Q: Which surface does the binder cover? The target is a carrier domain-containing protein from Saccharophagus degradans, and the starting design is a 76-residue minibinder.

Target sequence: MSEEIKEVVAEIFIEVFEWDTLPPVESIDQSTISNWDSMKQLSLVTAIESEFEIAFSLDTAIAITSFNKAVEAVVAHLA

Starting binder: SRVKRELREALVDFLDAAAREGDEERQFERFLERMGRILEEDPELGEQVRREIRRLREEGAEIAEILFAIFGLINQ

The predicted pose of the binder on its target:
Amino acid sequence: MSEEIKEVVAEIFIEVFEWDTLPPVESIDQSTISNWDSMKQLSLVTAIESEFEIAFSLDTAIAITSFNKAVEAVVAHLA
Amino acid sequence: SRVKRELREALVDFLDAAAREGDEERQFERFLERMGRILEEDPELGEQVRREIRRLREEGAEIAEILFAIFGLINQ
């Protein structure tokens, strides 16, 4: 379950940021990725919501600031 | 609800258009018009959305801040 979630989330990040391949997971962090602005944040969050059929609270949406936090948010919502 | 689902679709469409075509301000105005039509079906939510947008604009909020507020209202 967690590995399947990670695979889907990875595809979302690749699509939103228009990457060729996924960077090292530890580097996928808002503090590291310079073009991760508010519009990209909304794009990530809404794509995750659509894929997993989730409705995140505003507080959760704002807190999704890394690959690992995105996965954690999905796992928490589906549990 | 159908209204909230349609609002999410409108938001996603705006984000895609702004990313692919640019002209964020024009795309945002189109989004507001589409949202306004959808909200005719839910006057209470419509009133909340309009009040929050007005407040944020008076504070000089940027488009992204307004979109996050709308996102929060859609997902409440």

A: It covers a mostly helical patch. Target residues M39, L42, V45, L58 and A61 offer a hydrophobic surface, alongside polar S38, Q41 and T46, acidic E49, and a loop running from A55 to S57. All structures and binding outcomes here are computed, with no experimental measurement behind them.

The binder's first helix lays F14 and L15 against target M39, with L15 also reaching target L42 and T46. Its fourth helix supplies hydrophobic L67, F68 and F71, plus N75, which hydrogen bonds to target E49 and the backbone of target F56. Each round mutates the baseline, meaning the best design so far, and is compared with it.

Q: What does A18Y/G72M do to the starting design?

A: Computed binding goes down sharply. Binder A18, in the first helix, only grazes target M39, as G72 in the fourth does target L58. Bulky replacements may not fit there, but the variant has no reliable docked structure to confirm that. Neither mutation is kept.

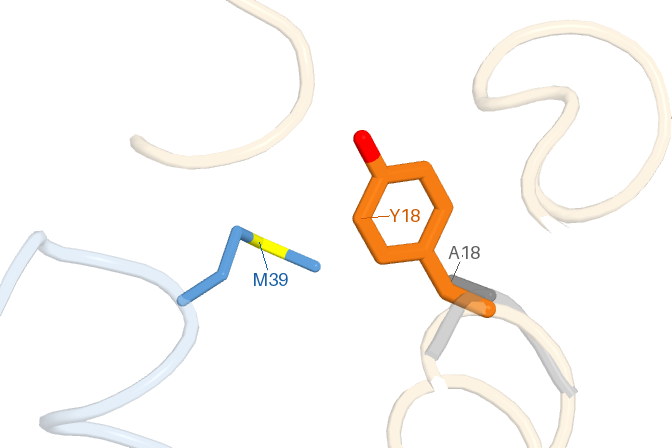
A18Y near target M39, with the variant overlaid on the earlier pose; the old side chain is gray, the new one orange and the target blue. Each close-up shows one of several predicted models, with close polar atoms joined by dashes; a bond that most other predictions lack is treated as absent in the text.

Q: How about F68H/N75A, both in the fourth helix?

A: Predicted affinity is far lower, and the baseline stays. Binder F68 normally rests against target S38, Q41, L42 and L58. Histidine is smaller and more polar, while alanine cannot make the side-chain hydrogen bonds of binder N75. Either loss could matter, and the variant's placement is uncertain.

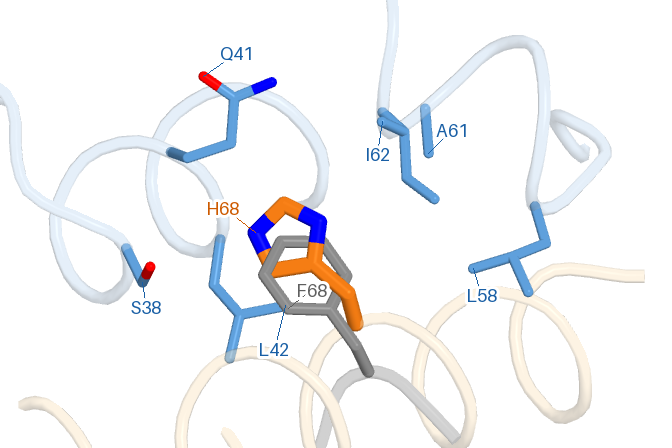
F68H among target residues including S38, Q41, L42 and L58.

Q: And E62D/F71Y?

A: This design is predicted to bind better and becomes the baseline. At binder position 71, tyrosine keeps phenylalanine's contacts with target V45, T46, E49, L58 and A61, and adds L42. It also hydrogen bonds to target E49 and the F56 backbone, so a ring tipped with a hydroxyl seems to suit this partly polar site. Binder position 62 lies in a loop and has no lasting target contact before or after. F71Y is the likelier cause, though the pair is not separated.

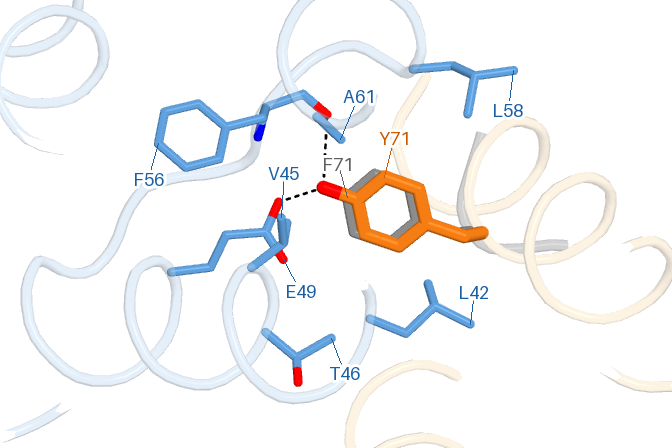
F71Y with target L42, V45, T46, E49, F56, L58 and A61.

Q: With those in place, what comes of A64G/N75W?

A: Computed binding drops a long way, so the pair is discarded. Tryptophan at binder position 75 loses the hydrogen bonds to target E49 and F56 and finds no stable contact instead. Glycine at 64 still brushes target S38 and M39, no longer reaches L42, and may loosen the fourth helix. Binder L67 also loses target M39, and binder Y71 loses target T46. New contacts elsewhere, including a hydrogen bond from binder R8 to target S50, evidently do not compensate.

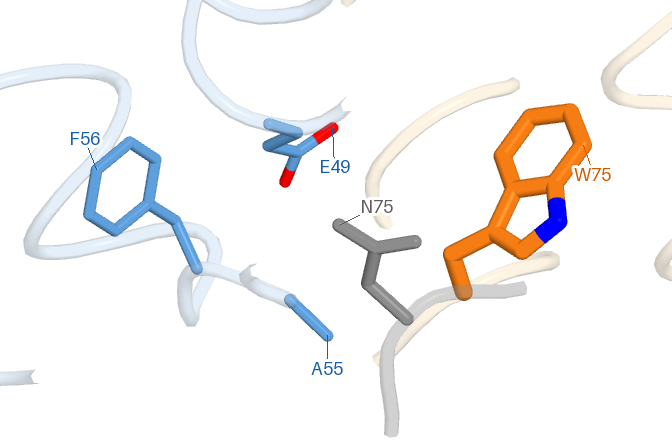
N75W beside target E49, A55 and F56.

Q: What happens with A64H/L67F/Y71N/N75R?

A: The variant is predicted to bind much worse and is dropped. These mutations rewrite much of the fourth helix's contact face, and no dependable arrangement emerges. Asparagine lacks the broad ring of binder Y71. Arginine could in principle pair with target E49, but is much longer than the asparagine it replaces. No single mutation can be blamed.

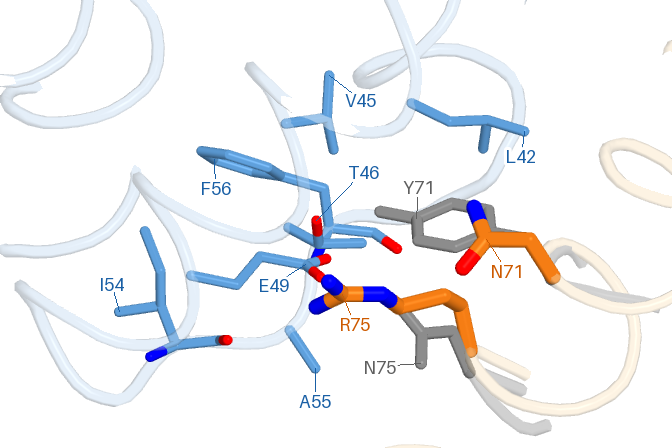
Y71N/N75R overlaid on the earlier pose, near target residues including V45, E49 and F56.

Q: How does F14W/A64V fare?

A: Predicted affinity falls steeply, leaving the baseline as it is. Binder F14 leans on target M39, and binder A64 sits just within reach of that same methionine. Enlarging both may crowd it, and valine is also less suited to a helix than alanine. The new contacts are too uncertain to check this.

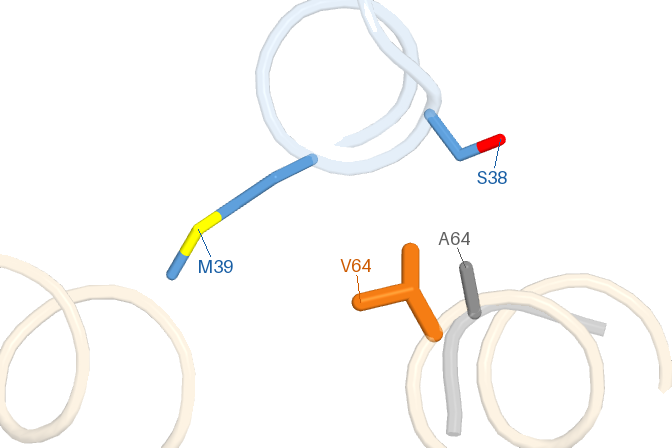
A64V next to target S38 and M39.

Q: What about A64K/Y71M?

A: Computed binding is far lower, and neither is retained. Methionine is hydrophobic, but has neither the ring of binder Y71 nor its hydroxyl for bonding to target E49 and F56. Lysine puts a long, charged chain where alanine skims target S38, M39 and L42. Both are plausible costs, though the complex cannot be modeled with confidence.

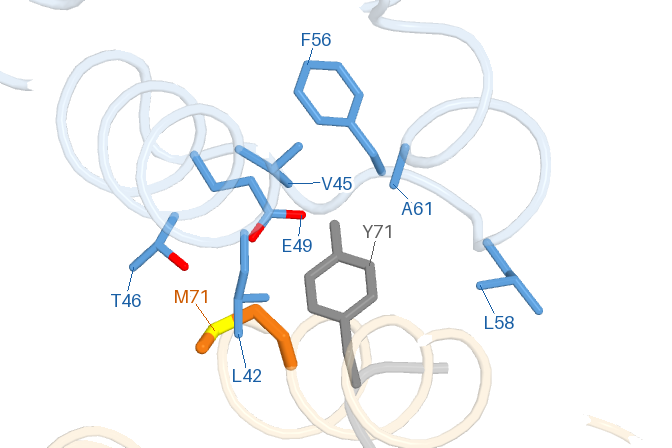
Y71M amid target residues including V45, E49, F56 and L58.

Q: What does the round with L15H/E24W/L67V/F68I show?

A: Much lower predicted affinity, so the baseline holds. Binder L15, L67 and F68 all converge on target L42. A polar histidine and smaller, beta-branched side chains probably disrupt that hydrophobic cluster. Binder E24, in the second helix, has only a glancing contact with target M39, and without a trustworthy structure the tryptophan's role is unknown.

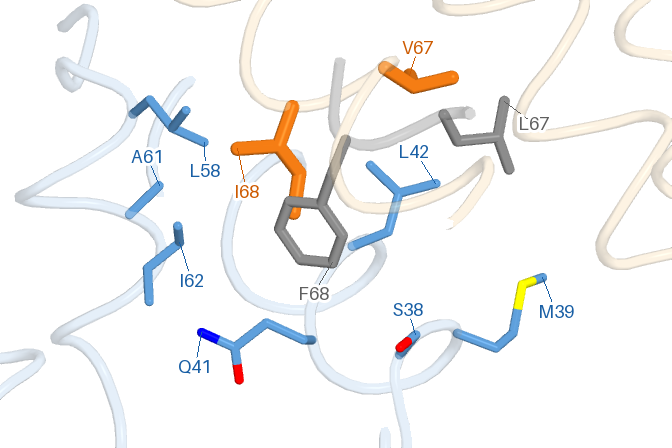
L67V/F68I facing target residues including M39, Q41, L42 and L58.

Q: And if the mutations are A64L/N75Y?

A: The binder is predicted to bind far worse, and the pair is set aside. Its position on the target becomes unclear. The short amide of binder N75 reaches both target E49 and the F56 backbone, a geometry tyrosine is unlikely to reproduce. Leucine may also be too large for the space binder A64 occupies.

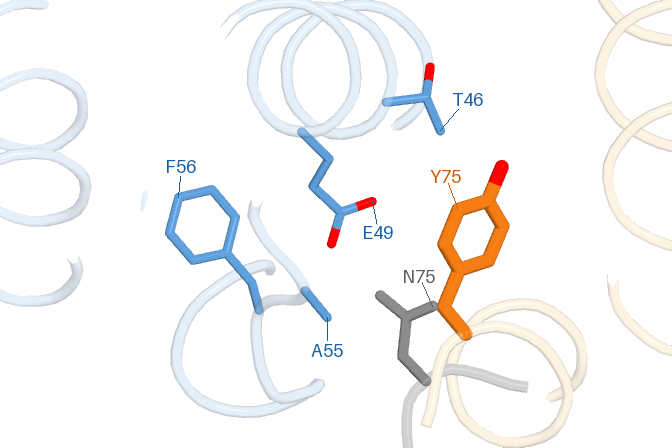
N75Y with target T46, E49, A55 and F56.

Q: In the first helix, what is the effect of L11V/L15P?

A: Computed binding goes down heavily, so both leucines stay. In the baseline, binder L15 presses against target M39 and L42, while binder L11 lightly meets target T46. Proline removes much of that packing surface and lacks the backbone NH a helix needs. It is the natural suspect, although no reliable complex shows the damage.

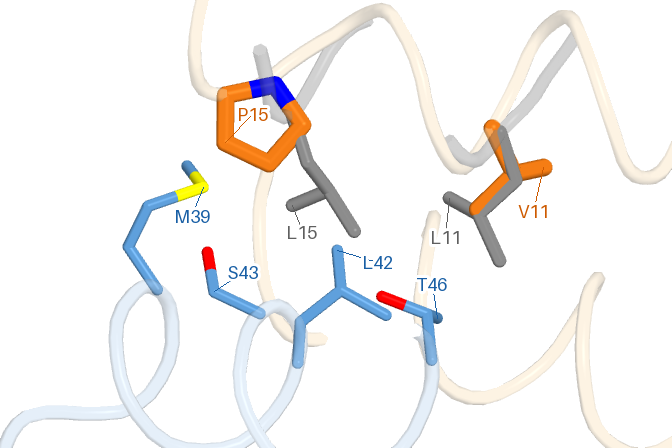
L11V/L15P opposite target M39, L42, S43 and T46.

Q: Where does F14W/E24K/F68M/G72D lead?

A: To far lower predicted affinity, with nothing carried forward. Methionine gives up the flat ring that binder F68 sets against target L42 and L58, and aspartate at binder position 72 brings a charge near that same L58. The other mutations alter the surroundings of target M39. With no settled binding mode, these remain possible explanations.

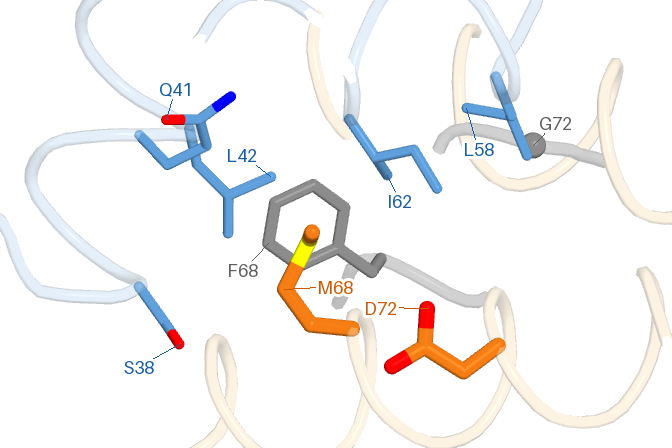
F68M/G72D near target S38, Q41, L42, L58 and I62.

Q: How does E24I/Y71K compare with the baseline?

A: It is predicted to bind much worse and is not adopted. Lysine might look like a partner for target E49, but its flexible chain is probably a poor substitute for a ring spanning target L42, V45, L58 and A61. Binder E24 is peripheral by comparison, though the uncertain docking leaves its contribution open.

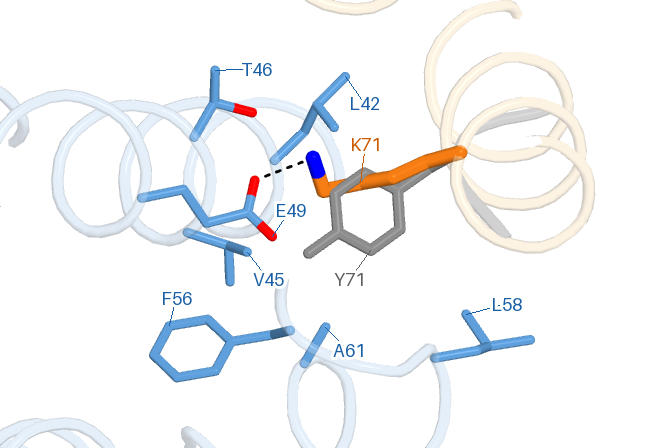
Y71K among target residues including L42, V45, E49 and L58.

Q: What do the predictions say for F14Y/F68P?

A: Computed binding falls greatly, and the baseline is unchanged. Proline removes the ring of binder F68 and may distort the helix that also carries Y71 and N75. Adding a hydroxyl to binder F14, beside target M39, seems milder, but the effects are not separated and no convincing placement is found.

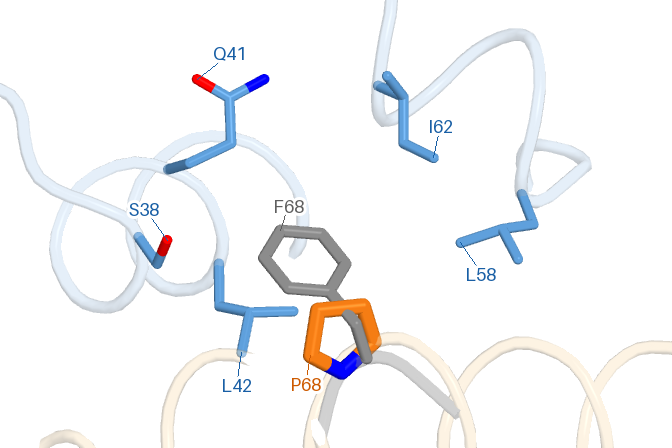
F68P overlaid on the earlier pose, with target S38, Q41, L42, L58 and I62.

Q: What about V12I/I63M?

A: Predicted affinity is higher, and both mutations join the baseline. Binder V12, in the first helix, only just reaches target T46, whereas isoleucine, one carbon larger, sits properly against it. That suggests a small gap is being filled. Binder position 63, in the fourth helix, has no persistent target contact with either side chain, although an indirect contribution is possible.

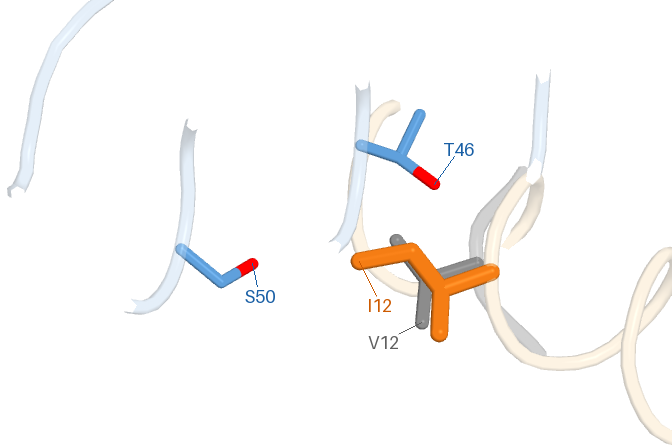
V12I beside target T46 and S50.

Q: From there, what does L15E/A18D/L67F/F68Y do?

A: Computed binding goes far down, and the set is rejected. Binder L15 and A18 both face target M39, so the acidic replacements would put charge against a hydrophobic surface, where shedding water is costly. The mutations at binder positions 67 and 68 add bulk near target L42. The modeled complex is too doubtful to tell which matters most.

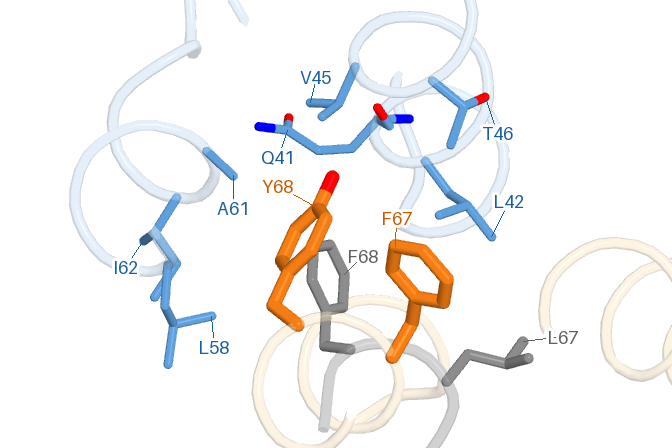
L67F/F68Y with target residues including Q41, L42, V45 and L58.

Q: And F14V/L15P/A64L/L67F?

A: Predicted affinity is much lower, so the baseline remains. In the first helix, valine shrinks the side chain covering target M39, and proline threatens both the backbone and the packing against target L42. In the fourth, both replacements are larger and may crowd the interface. No clear bound structure is available to test those ideas.

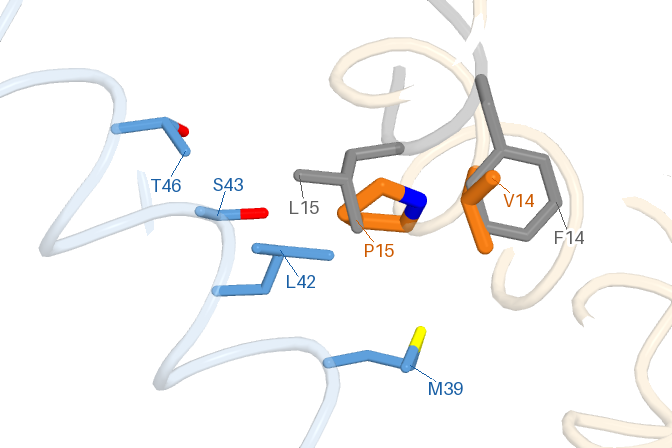
F14V/L15P near target M39, L42, S43 and T46.

Q: How does R2M/E24Y/R55E/F68Y turn out?

A: Computed binding goes up, making this the new baseline. Binder Y68 touches target S38, Q41, L42 and L58, just as phenylalanine does. Binder positions 2, 24 and 55, in the first, second and third helices, have no consistent target contact before or after. Elsewhere, binder R8 gains hydrogen bonds to target S50 and the T46 backbone, while binder L67 loses target M39.

Those bonds may help, but the contacts do not reveal which mutation is responsible. F68Y also appears in the rejected L15E/A18D/L67F/F68Y, so a poor result for a group does not rule out each member.

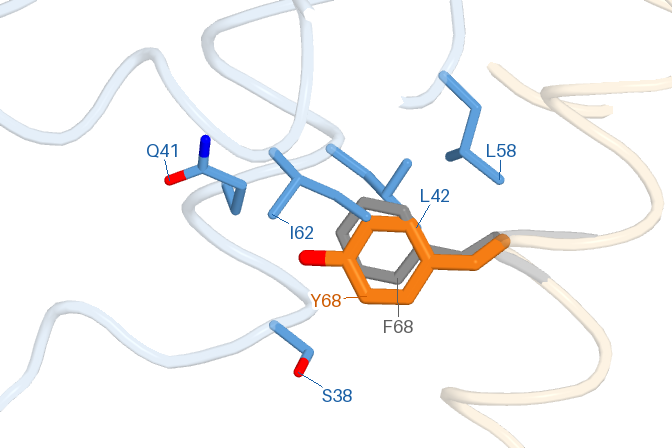
F68Y against target S38, Q41, L42, L58 and I62.

Q: What is the outcome of L11F/I12V/L67F/N75E?

A: The variant is predicted to bind far worse and is not kept. It docks differently: binder F11 now meets target L58, and binder position 12 moves from target T46 to S57. Binder F67 and E75 make no stable contact, losing the packing on target L42 and the hydrogen bonds to target E49 and F56. Repulsion between the new glutamate and target E49 may contribute to the shift.

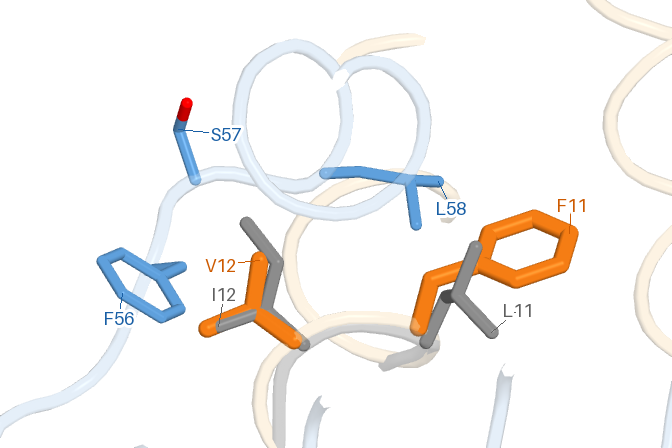
L11F/I12V with target F56, S57 and L58, the old binder overlaid on the new pose.

Q: Which design is best overall?

A: The one carrying R2M/V12I/E24Y/R55E/E62D/I63M/F68Y/F71Y. Its predicted affinity is far higher than the starting design's, and its interface is modeled with confidence.

Final binder: SMVKRELREALIDFLDAAAREGDYERQFERFLERMGRILEEDPELGEQVRREIRELREEGADMAEILYAIYGLINQ

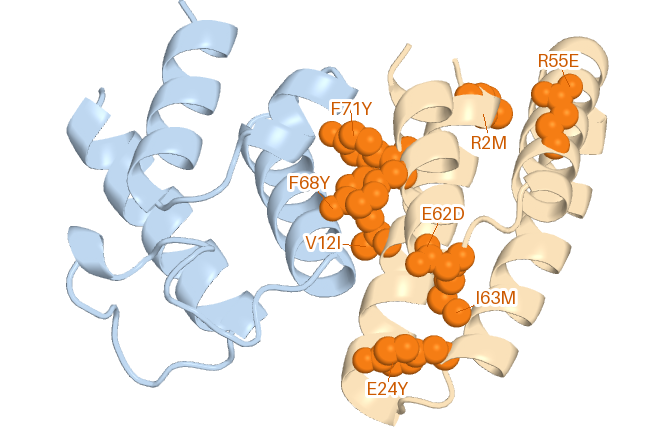
The whole final complex, with the target pale blue, the binder pale orange and side chains that differ from the start as orange spheres.

Q: So what does this target want from a binder?

A: The predictions favor hydrophobic cover for target M39 and L42, supplied by binder F14, L15 and L67, and an aromatic ring at binder position 68 reaching target L42 and L58. They favor tyrosine at binder position 71, combining broad packing with a hydrogen bond to target E49, and isoleucine at binder position 12 against target T46. At the polar edge, binder N75 bonds to target E49 and the F56 backbone, while binder R8 forms a salt bridge with target E49 and hydrogen bonds to target S50 and the T46 backbone.

They disfavor designs with proline in the contact helices, charge against the hydrophobic patch, nonaromatic residues at binder positions 68 or 71, or a replacement for binder N75. Binder A18, A64 and G72 also seem best left as they are. Because every round combines mutations, these preferences for individual positions remain inferences.